Designing a minibinder against a DUF1223 domain-containing protein

Target, a DUF1223 domain-containing protein from Comamonadaceae: MRYPLLTLLACLAMPLAMAQPRASCSSDAQPKPTVLVERFLNADCASCWAEPPAVAAAGRDALVLDWIVPGTQGEDAPLSAAATPDALERLRSLGREVPQRSDTFVSSLPTLPTTALLRVAHGPAVADYLGAHLRFIPPHGKTPRRLQVTLLMLEEIPAGTEGSPVTRHLVRNVFHGVWDARGQRPSQERGGWLEIRPMRIPHGAQPERLRMAAWVQGDGGDWVGAAHTYCGTGH

Starting binder: MDKVVIKARIDGKEYKLLVMPIGDGDGDYLVILVLDDDNDPVELFIEDLTEEEVEEIFKRLKEMNEEELEEFIKELREEAEEENR

In silico complex, binder last:
Amino acid sequence: MRYPLLTLLACLAMPLAMAQPRASCSSDAQPKPTVLVERFLNADCASCWAEPPAVAAAGRDALVLDWIVPGTQGEDAPLSAAATPDALERLRSLGREVPQRSDTFVSSLPTLPTTALLRVAHGPAVADYLGAHLRFIPPHGKTPRRLQVTLLMLEEIPAGTEGSPVTRHLVRNVFHGVWDARGQRPSQERGGWLEIRPMRIPHGAQPERLRMAAWVQGDGGDWVGAAHTYCGTGH
Amino acid sequence: MDKVVIKARIDGKEYKLLVMPIGDGDGDYLVILVLDDDNDPVELFIEDLTEEEVEEIFKRLKEMNEEELEEFIKELREEAEEENR
Repeated sequence: MRYPLLTLLACLAMPLAMAQPRASCSSDAQPKPTVLVERFLNADCASCWAEPPAVAAAGRDALVLDWIVPGTQGEDAPLSAAATPDALERLRSLGREVPQRSDTFVSSLPTLPTTALLRVAHGPAVADYLGAHLRFIPPHGKTPRRLQVTLLMLEEIPAGTEGSPVTRHLVRNVFHGVWDARGQRPSQERGGWLEIRPMRIPHGAQPERLRMAAWVQGDGGDWVGAAHTYCGTGH
Repeated sequence: MDKVVIKARIDGKEYKLLVMPIGDGDGDYLVILVLDDDNDPVELFIEDLTEEEVEEIFKRLKEMNEEELEEFIKELREEAEEENR
């Protein structure tokens, strides 16, 4: 039995009953993206999912998302299980129409100063919910009065699975929030802005594939930054 | 910590408590989501706790009877009201 002495020492030195820590997924091991690539696929277009995307590589500094947009076939659409009204709202906010097949939108993201923090994390799924955490500490000498916050639940679809030739990060759920300095204060002890939210896992999403992304914008929509989680089993 | 789903009965109605610890590198938060019998969310509690406190609460929750669970939820409600002032 490999652990009896180590388990006793761990119990004495650490208050945990178990030898292993919780698995966690965070943005701590990820560089902050400088490019956001958003691919919008019409749910009516099975080939848009099955074919390699026209722009294949975005580099390691990019956050690449896939949105399935409800089309005209409703529940009969080949991609209907992945379609979300959040995709329609995102296109509307970008001033773009629903594509007949697909559309790609690319945003440049600023580099956060070293005095700022933008961190997203999530724990394991519990029932139909994923607990998400977003923290933002603004740069020194800058305290925005009002910020727009977006949390995105992503399902990682590995290349060669589910009929996709490439790895995708499919948007499954979205939370939009506003941080207003004159309003509610999230945490007195930690400083900065904090959003903690259980996010509903839609039917058909696989909990072990879930990741989070987040971005923050100023009141006029100016980018502040983005982050996304990595789920490692340790270092 | 594994998932914790605790069934509770409060004022004659059945609820589920989803207990979700979330670490942020500086400490832990305990998120408790209350679902009704239709699995609709009806209450949310967020507690800033140490890892040891989270472990203790999990042990207590598993051992609580219906009356103790109801009192526990009332305590969380009172704390949430004070924090929202």

Nothing here was measured in a lab: every structure was computed, and every effect was judged from a predicted interface.

Design 1. With V5N engineered into the starting binder, the target was predicted to find it a looser partner. Val5, in the binder's first strand, had only grazed the target's Val126, and the mutant could not be placed reliably. A polar amide may have suited this nonpolar spot poorly, or weakened the strand itself. The starting binder remained the parent, the best design so far.

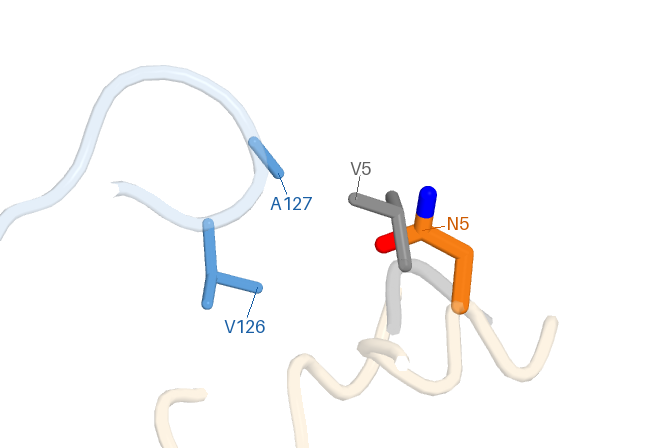
V5N beside the target's Val126 and Ala127, with the old side chain in gray, the new one in orange and target residues in blue. Here and below, any dashes link polar atoms that lie close in one sampled model; the discussion ignores those that don't recur across predictions.

Design 2. Predicted engagement of the target by the L33Y variant waned sharply. Leu33, in the binder's third strand, had packed against the target's Tyr129 and Pro198, whereas the tyrosine variant gave no trustworthy complex. The space between those rings probably favored a compact aliphatic group over a long, hydroxyl-tipped aromatic one. Leucine stayed.

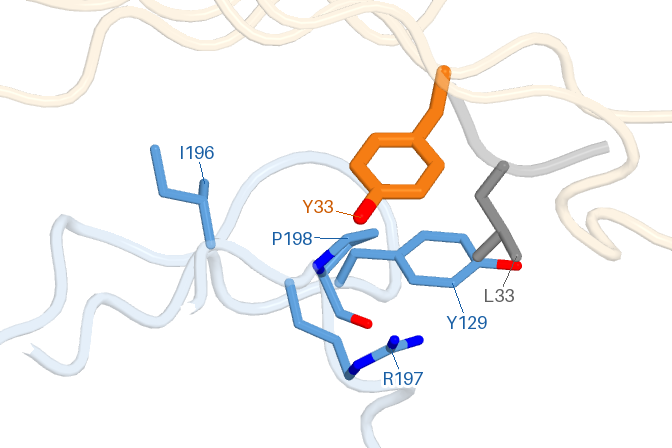
L33Y with the target's Tyr129, Ile196, Arg197 and Pro198.

Design 3. Per the model, binding after I22V/D48E/N65T/E66N moved neither up nor down relative to the parent. In the binder's second strand, Ile22 had touched the target's Gly131, and Val22 also reached Ala132 and His133. Glu48, in the fourth strand, kept the aspartate's salt bridge to the target's Arg190 without its close approach to the like-charged Glu189. Binder positions 65 and 66 made no lasting contact before or after. The set was not carried forward.

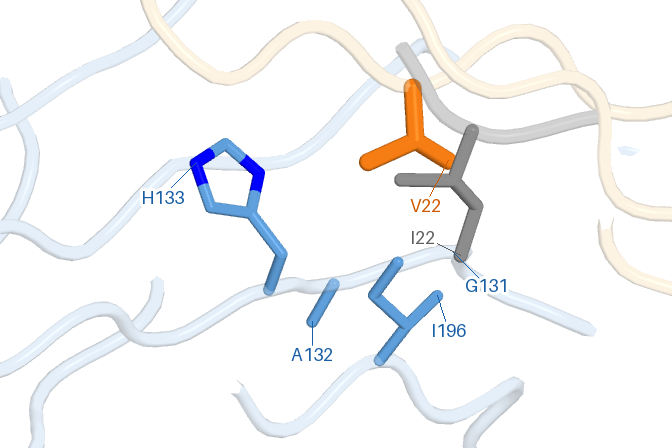
I22V with the target's Gly131, Ala132, His133 and Ile196.

Design 4. The N84Q variant was predicted to bind the target about as well as the parent. Neither amide made steady contact from this site in the binder's second helix, so the extra methylene presumably had nothing to act on. The parent was unchanged.

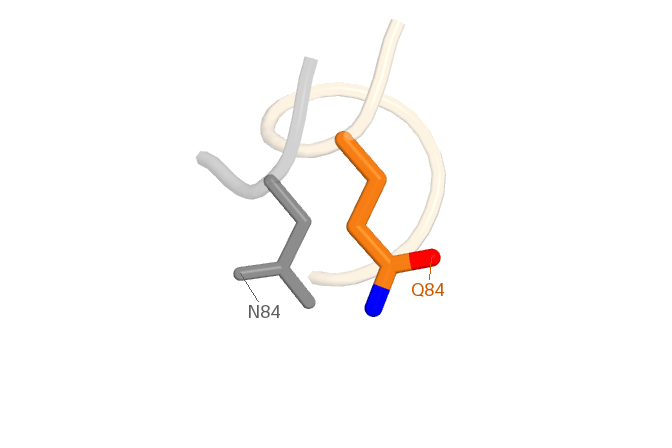
N84Q, with the old binder laid onto the new pose and no target residue near enough to draw.

Design 5. With P41M built in, the binder was modelled as a tighter partner for the target. Pro41, in a binder loop, had merely brushed the target's Tyr129; Met41 packed against it and formed a backbone hydrogen bond with it. The pose shifted, and the binder's Asn39 gained hydrogen bonds to the target's Asp128 and Tyr129, and Asp38 a backbone one to Arg200, although Met20 left the target's Val126. Replacing rigid proline, which lacks a backbone NH, with a flexible nonpolar residue plausibly let the loop settle onto the target. This design became the parent.

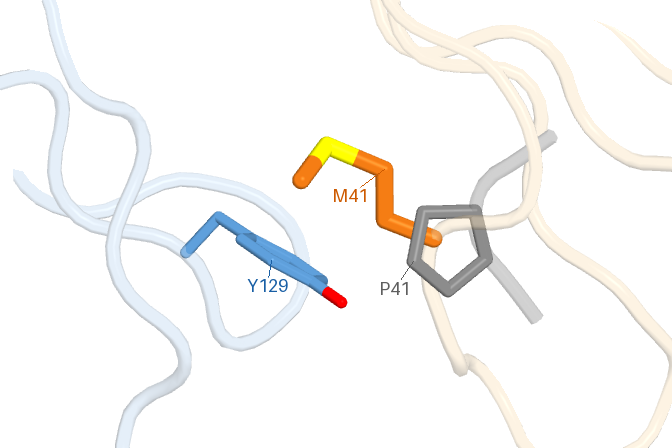
P41M beside the target's Tyr129.

Design 6. Computed engagement by the M41F variant fell steeply. Methionine's packing and backbone hydrogen bond with the target's Tyr129 gave way to a complex too uncertain to interpret. Phenylalanine also offers a backbone NH and a nonpolar side chain, so the site seemed to need methionine's slim, adaptable shape as well. Met41 was retained.

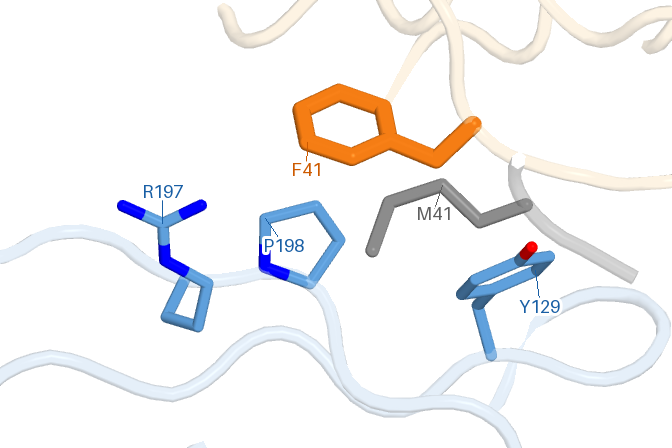
M41F with the target's Tyr129, Arg197 and Pro198.

Design 7. After P21L, modelled binding stayed level with the parent. Pro21, in the binder's second strand, had rested against the target's Arg22, while leucine found no steady partner. That contact therefore appeared dispensable, but the mutation was not adopted.

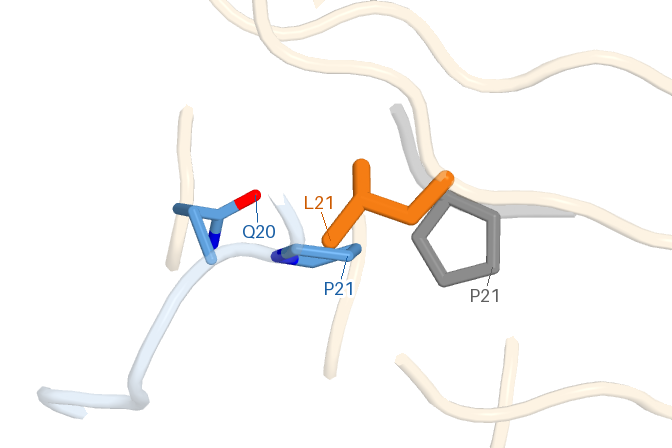
P21L near the target's Gln20 and Pro21, with the old binder laid onto the new pose.

Design 8. The I22V variant, now carrying this mutation alone on the parent, was expected to bind about equally well. The binder's Ile22 had packed on the target's Gly131 and His133, and valine kept only His133. Meanwhile the binder's Met20 gained packing on Tyr129, and its Gly23 a backbone hydrogen bond to His133. Either branched nonpolar residue seemed adequate, and isoleucine stayed.

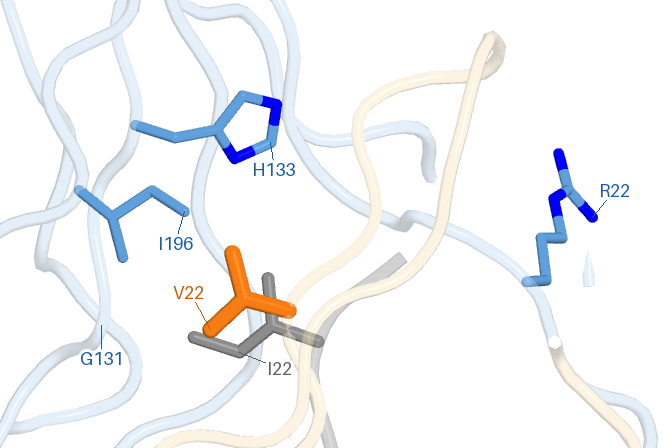
I22V with the target's Arg22, Gly131, His133 and Ile196.

Design 9. Once K3A was introduced, the target was predicted to hold the binder more tightly. Both lysine and alanine packed on the target's Val126 from the binder's N-terminal loop, so the contacts did not explain the gain. Possibly a methyl group sat more comfortably beside valine than a long, charged chain. K3A joined P41M in the parent.

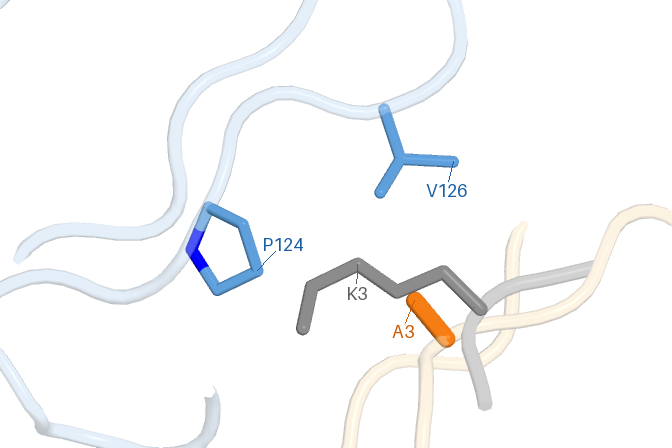
K3A beside the target's Pro124 and Val126.

Design 10. Predicted engagement by the E47V variant persisted essentially unchanged. Position 47, in the binder's fourth strand, had no steady target contact with either residue. The pose shifted, and the target's Arg190 lost its hydrogen bond to the binder's Tyr29 and its salt bridge to Asp48, which suggested that these links were not essential. The mutation was set aside.

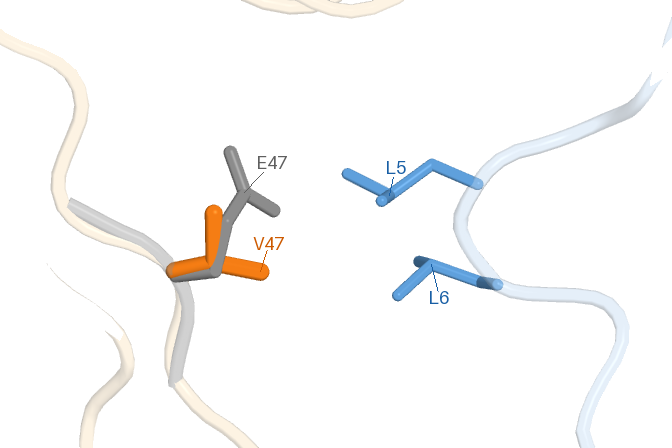
E47V near the target's Leu5 and Leu6, with the old binder laid onto the new pose.

Design 11. Per the model, binding after L18A/G23S/D40N/E82W moved upward. In the binder's second strand, Leu18 had packed on the target's Val126 and Tyr129, whereas alanine only skimmed Val126 and Ala127; position 23 stayed marginal as serine. In the loop, Asn40 replaced the aspartate's salt bridge to the target's Arg200 with a hydrogen bond, and helical position 82 still made no steady contact. As the pose shifted, the binder's Asn39 gained packing on Asp128 but lost a backbone hydrogen bond to Arg200, and Met20 came away from Gly131 and Pro198. These contacts offered no clear explanation, and no single mutation could be credited. All four entered the parent.

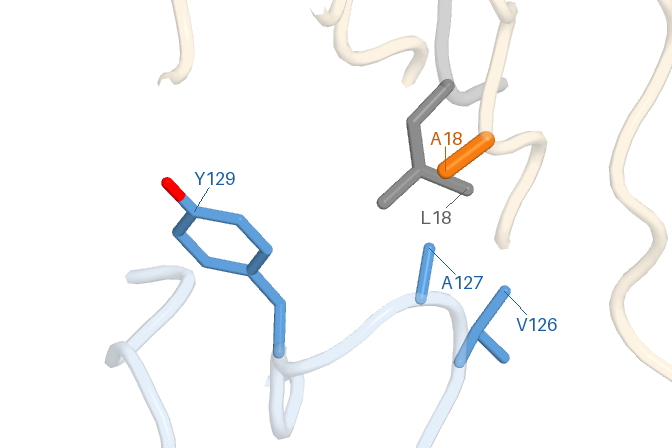
L18A with the target's Val126, Ala127 and Tyr129.

Design 12. The N39K variant was predicted to bind the target less well. In the binder's loop, lysine exchanged asparagine's hydrogen bond to the target's Asp128 for a salt bridge, keeping the packing there and the backbone hydrogen bond to Tyr129. The pose shifted and both binder methionines 20 and 41 gained packing, yet this did not compensate. A short, neutral amide perhaps fitted better than a long, charged chain that is costly to strip of water. Asn39 stayed.

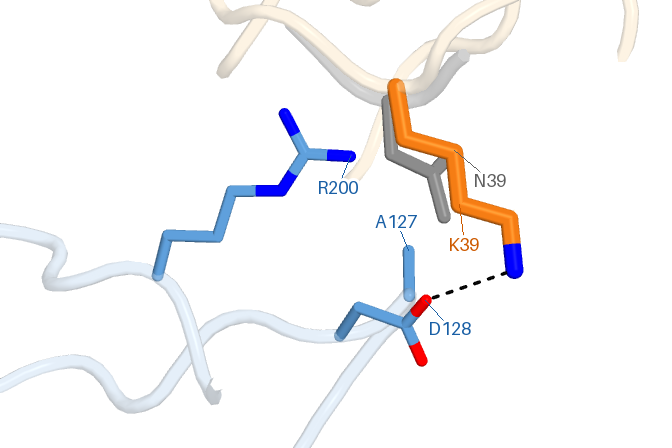
N39K with the target's Ala127, Asp128 and Arg200, the old binder laid onto the new pose.

Design 13. With K59R engineered in, the binder was computed to be much the same partner as before. Neither basic residue contacted the target steadily from the binder's first helix. In the shifted pose the binder's Met20 regained the target's Gly131 and Pro198, without evident benefit, and the parent stood.

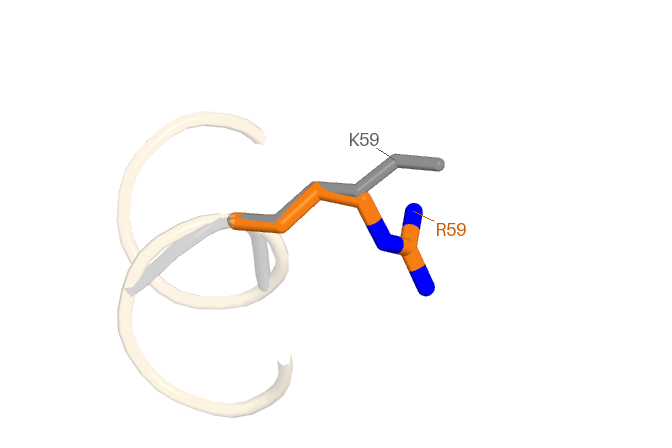
K59R, with the old binder laid onto the new pose and no target residue within drawing range.

Design 14. Modelled engagement by the D26N/Y29W/L33V/L35F variant dropped greatly. The binder's loop residue Asp26 had formed a salt bridge with the target's Arg135. Along the third strand, Tyr29 had hydrogen-bonded to Arg135 and packed on Leu194 and Ile196, Leu33 had lain against Tyr129 and Pro198, and Leu35 against Tyr129. No dependable pose emerged for the mutant. Removing a charge while resizing three packing residues probably spoiled the fit, though the blame could not be divided among them. None was kept.

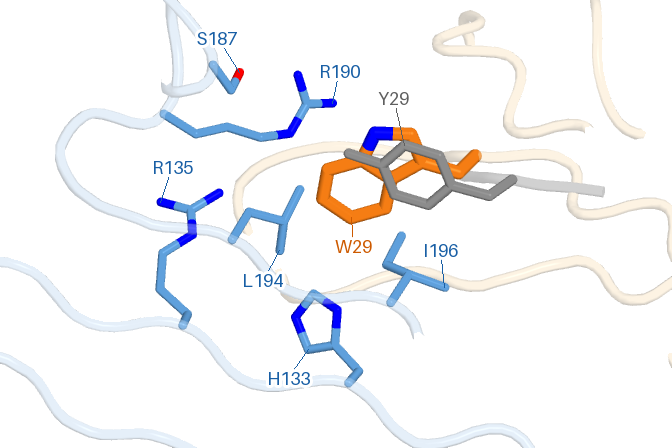
Y29W with the target's His133, Arg135, Ser187, Arg190, Leu194 and Ile196.

Design 15. After N39E, predicted binding moved far below that of the parent. Glutamate kept the backbone hydrogen bond to the target's Tyr129, but lost asparagine's hydrogen bond and packing with Asp128 and set a negative charge beside that aspartate. The pose shifted, bringing the binder's Asp24 against the target's His133. Repulsion likely explained why glutamate fared even worse than lysine, and the neutral asparagine was again retained.

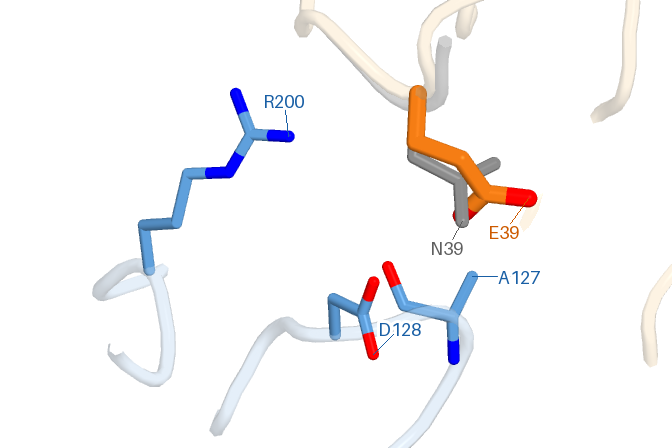
N39E with the target's Ala127, Asp128 and Arg200, the old binder laid onto the new pose.

Design 16. The V5R variant was expected to bind the target more weakly. The binder's Val5 had lightly touched the target's Val126 and Ala127. Arginine packed on Ala127, but the pose shifted and the binder's Asn39 lost its packing on Asp128. Together with V5N, this suggested that the position preferred a small, nonpolar, strand-favoring residue. Valine remained.

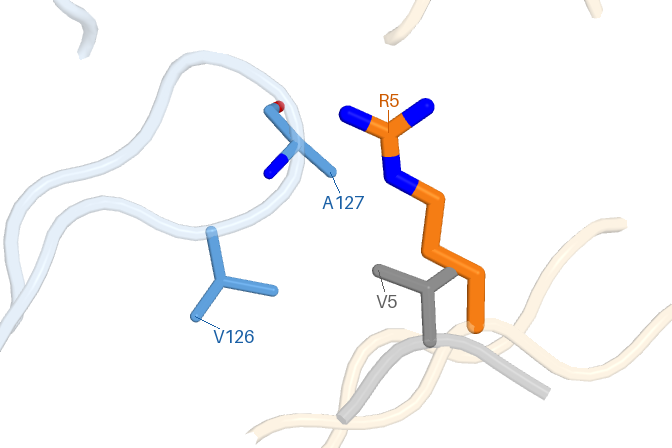
V5R beside the target's Val126 and Ala127.

Design 17. With I22Q in place, the binder was predicted to be a looser partner. Its Ile22 had packed on the target's His133, while glutamine lay against Gly131 instead; the pose shifted, and the binder's Tyr29 lost its hydrogen bond to the target's Arg135. Since valine had been tolerated, a branched nonpolar side chain seemed more important here than exact size. The mutation was dropped.

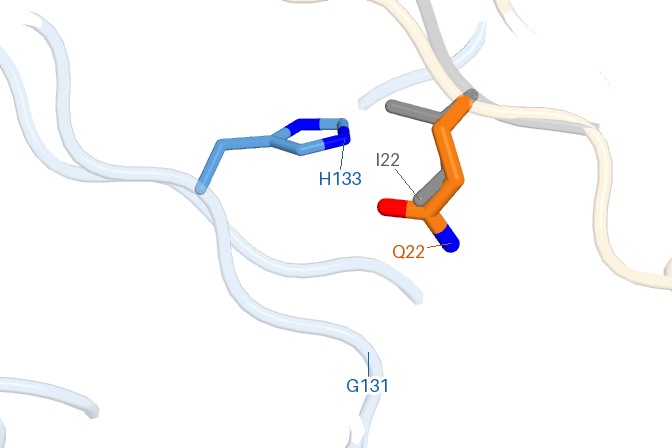
I22Q with the target's Gly131 and His133, the old binder laid onto the new pose.

The best overall was design 11, carrying K3A/L18A/G23S/D40N/P41M/E82W. Its interface was modelled with confidence, and it was predicted to bind far better than the starting binder.

Final binder: MDAVVIKARIDGKEYKLAVMPISDGDGDYLVILVLDDDNNMVELFIEDLTEEEVEEIFKRLKEMNEEELEEFIKELREEAEWENR

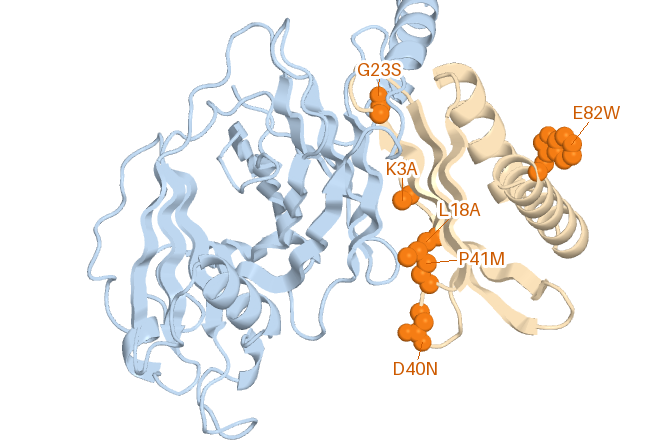
The whole final complex, with the target in pale blue, the binder in pale orange and side chains that differ from the start as orange spheres.

For this target, the predictions favored nonpolar side chains of moderate size around its Tyr129, Ile196 and Pro198, supplied by the binder's Met20, Leu33, Leu35, Met41, Leu44 and Ile46. They also favored isoleucine or valine at binder position 22 against the target's His133, and the small Ala3 and Val5 near its Val126.

Polar contacts flanked this patch. On one side, the binder's Asp24 and Asp26 paired with the target's Arg135, and Tyr29 hydrogen-bonded to it while covering Leu194 and Ile196, though none of the three was tested alone. On the other, the binder loop from Asp38 to Met41 hydrogen-bonded to the target's Asp128, Tyr129 and Arg200, with neutral asparagine preferred at position 39. The predictions argued against tyrosine at binder position 33, phenylalanine or proline at 41, the polar replacements tried at 5 and 22, and either charge at 39, above all a negative one.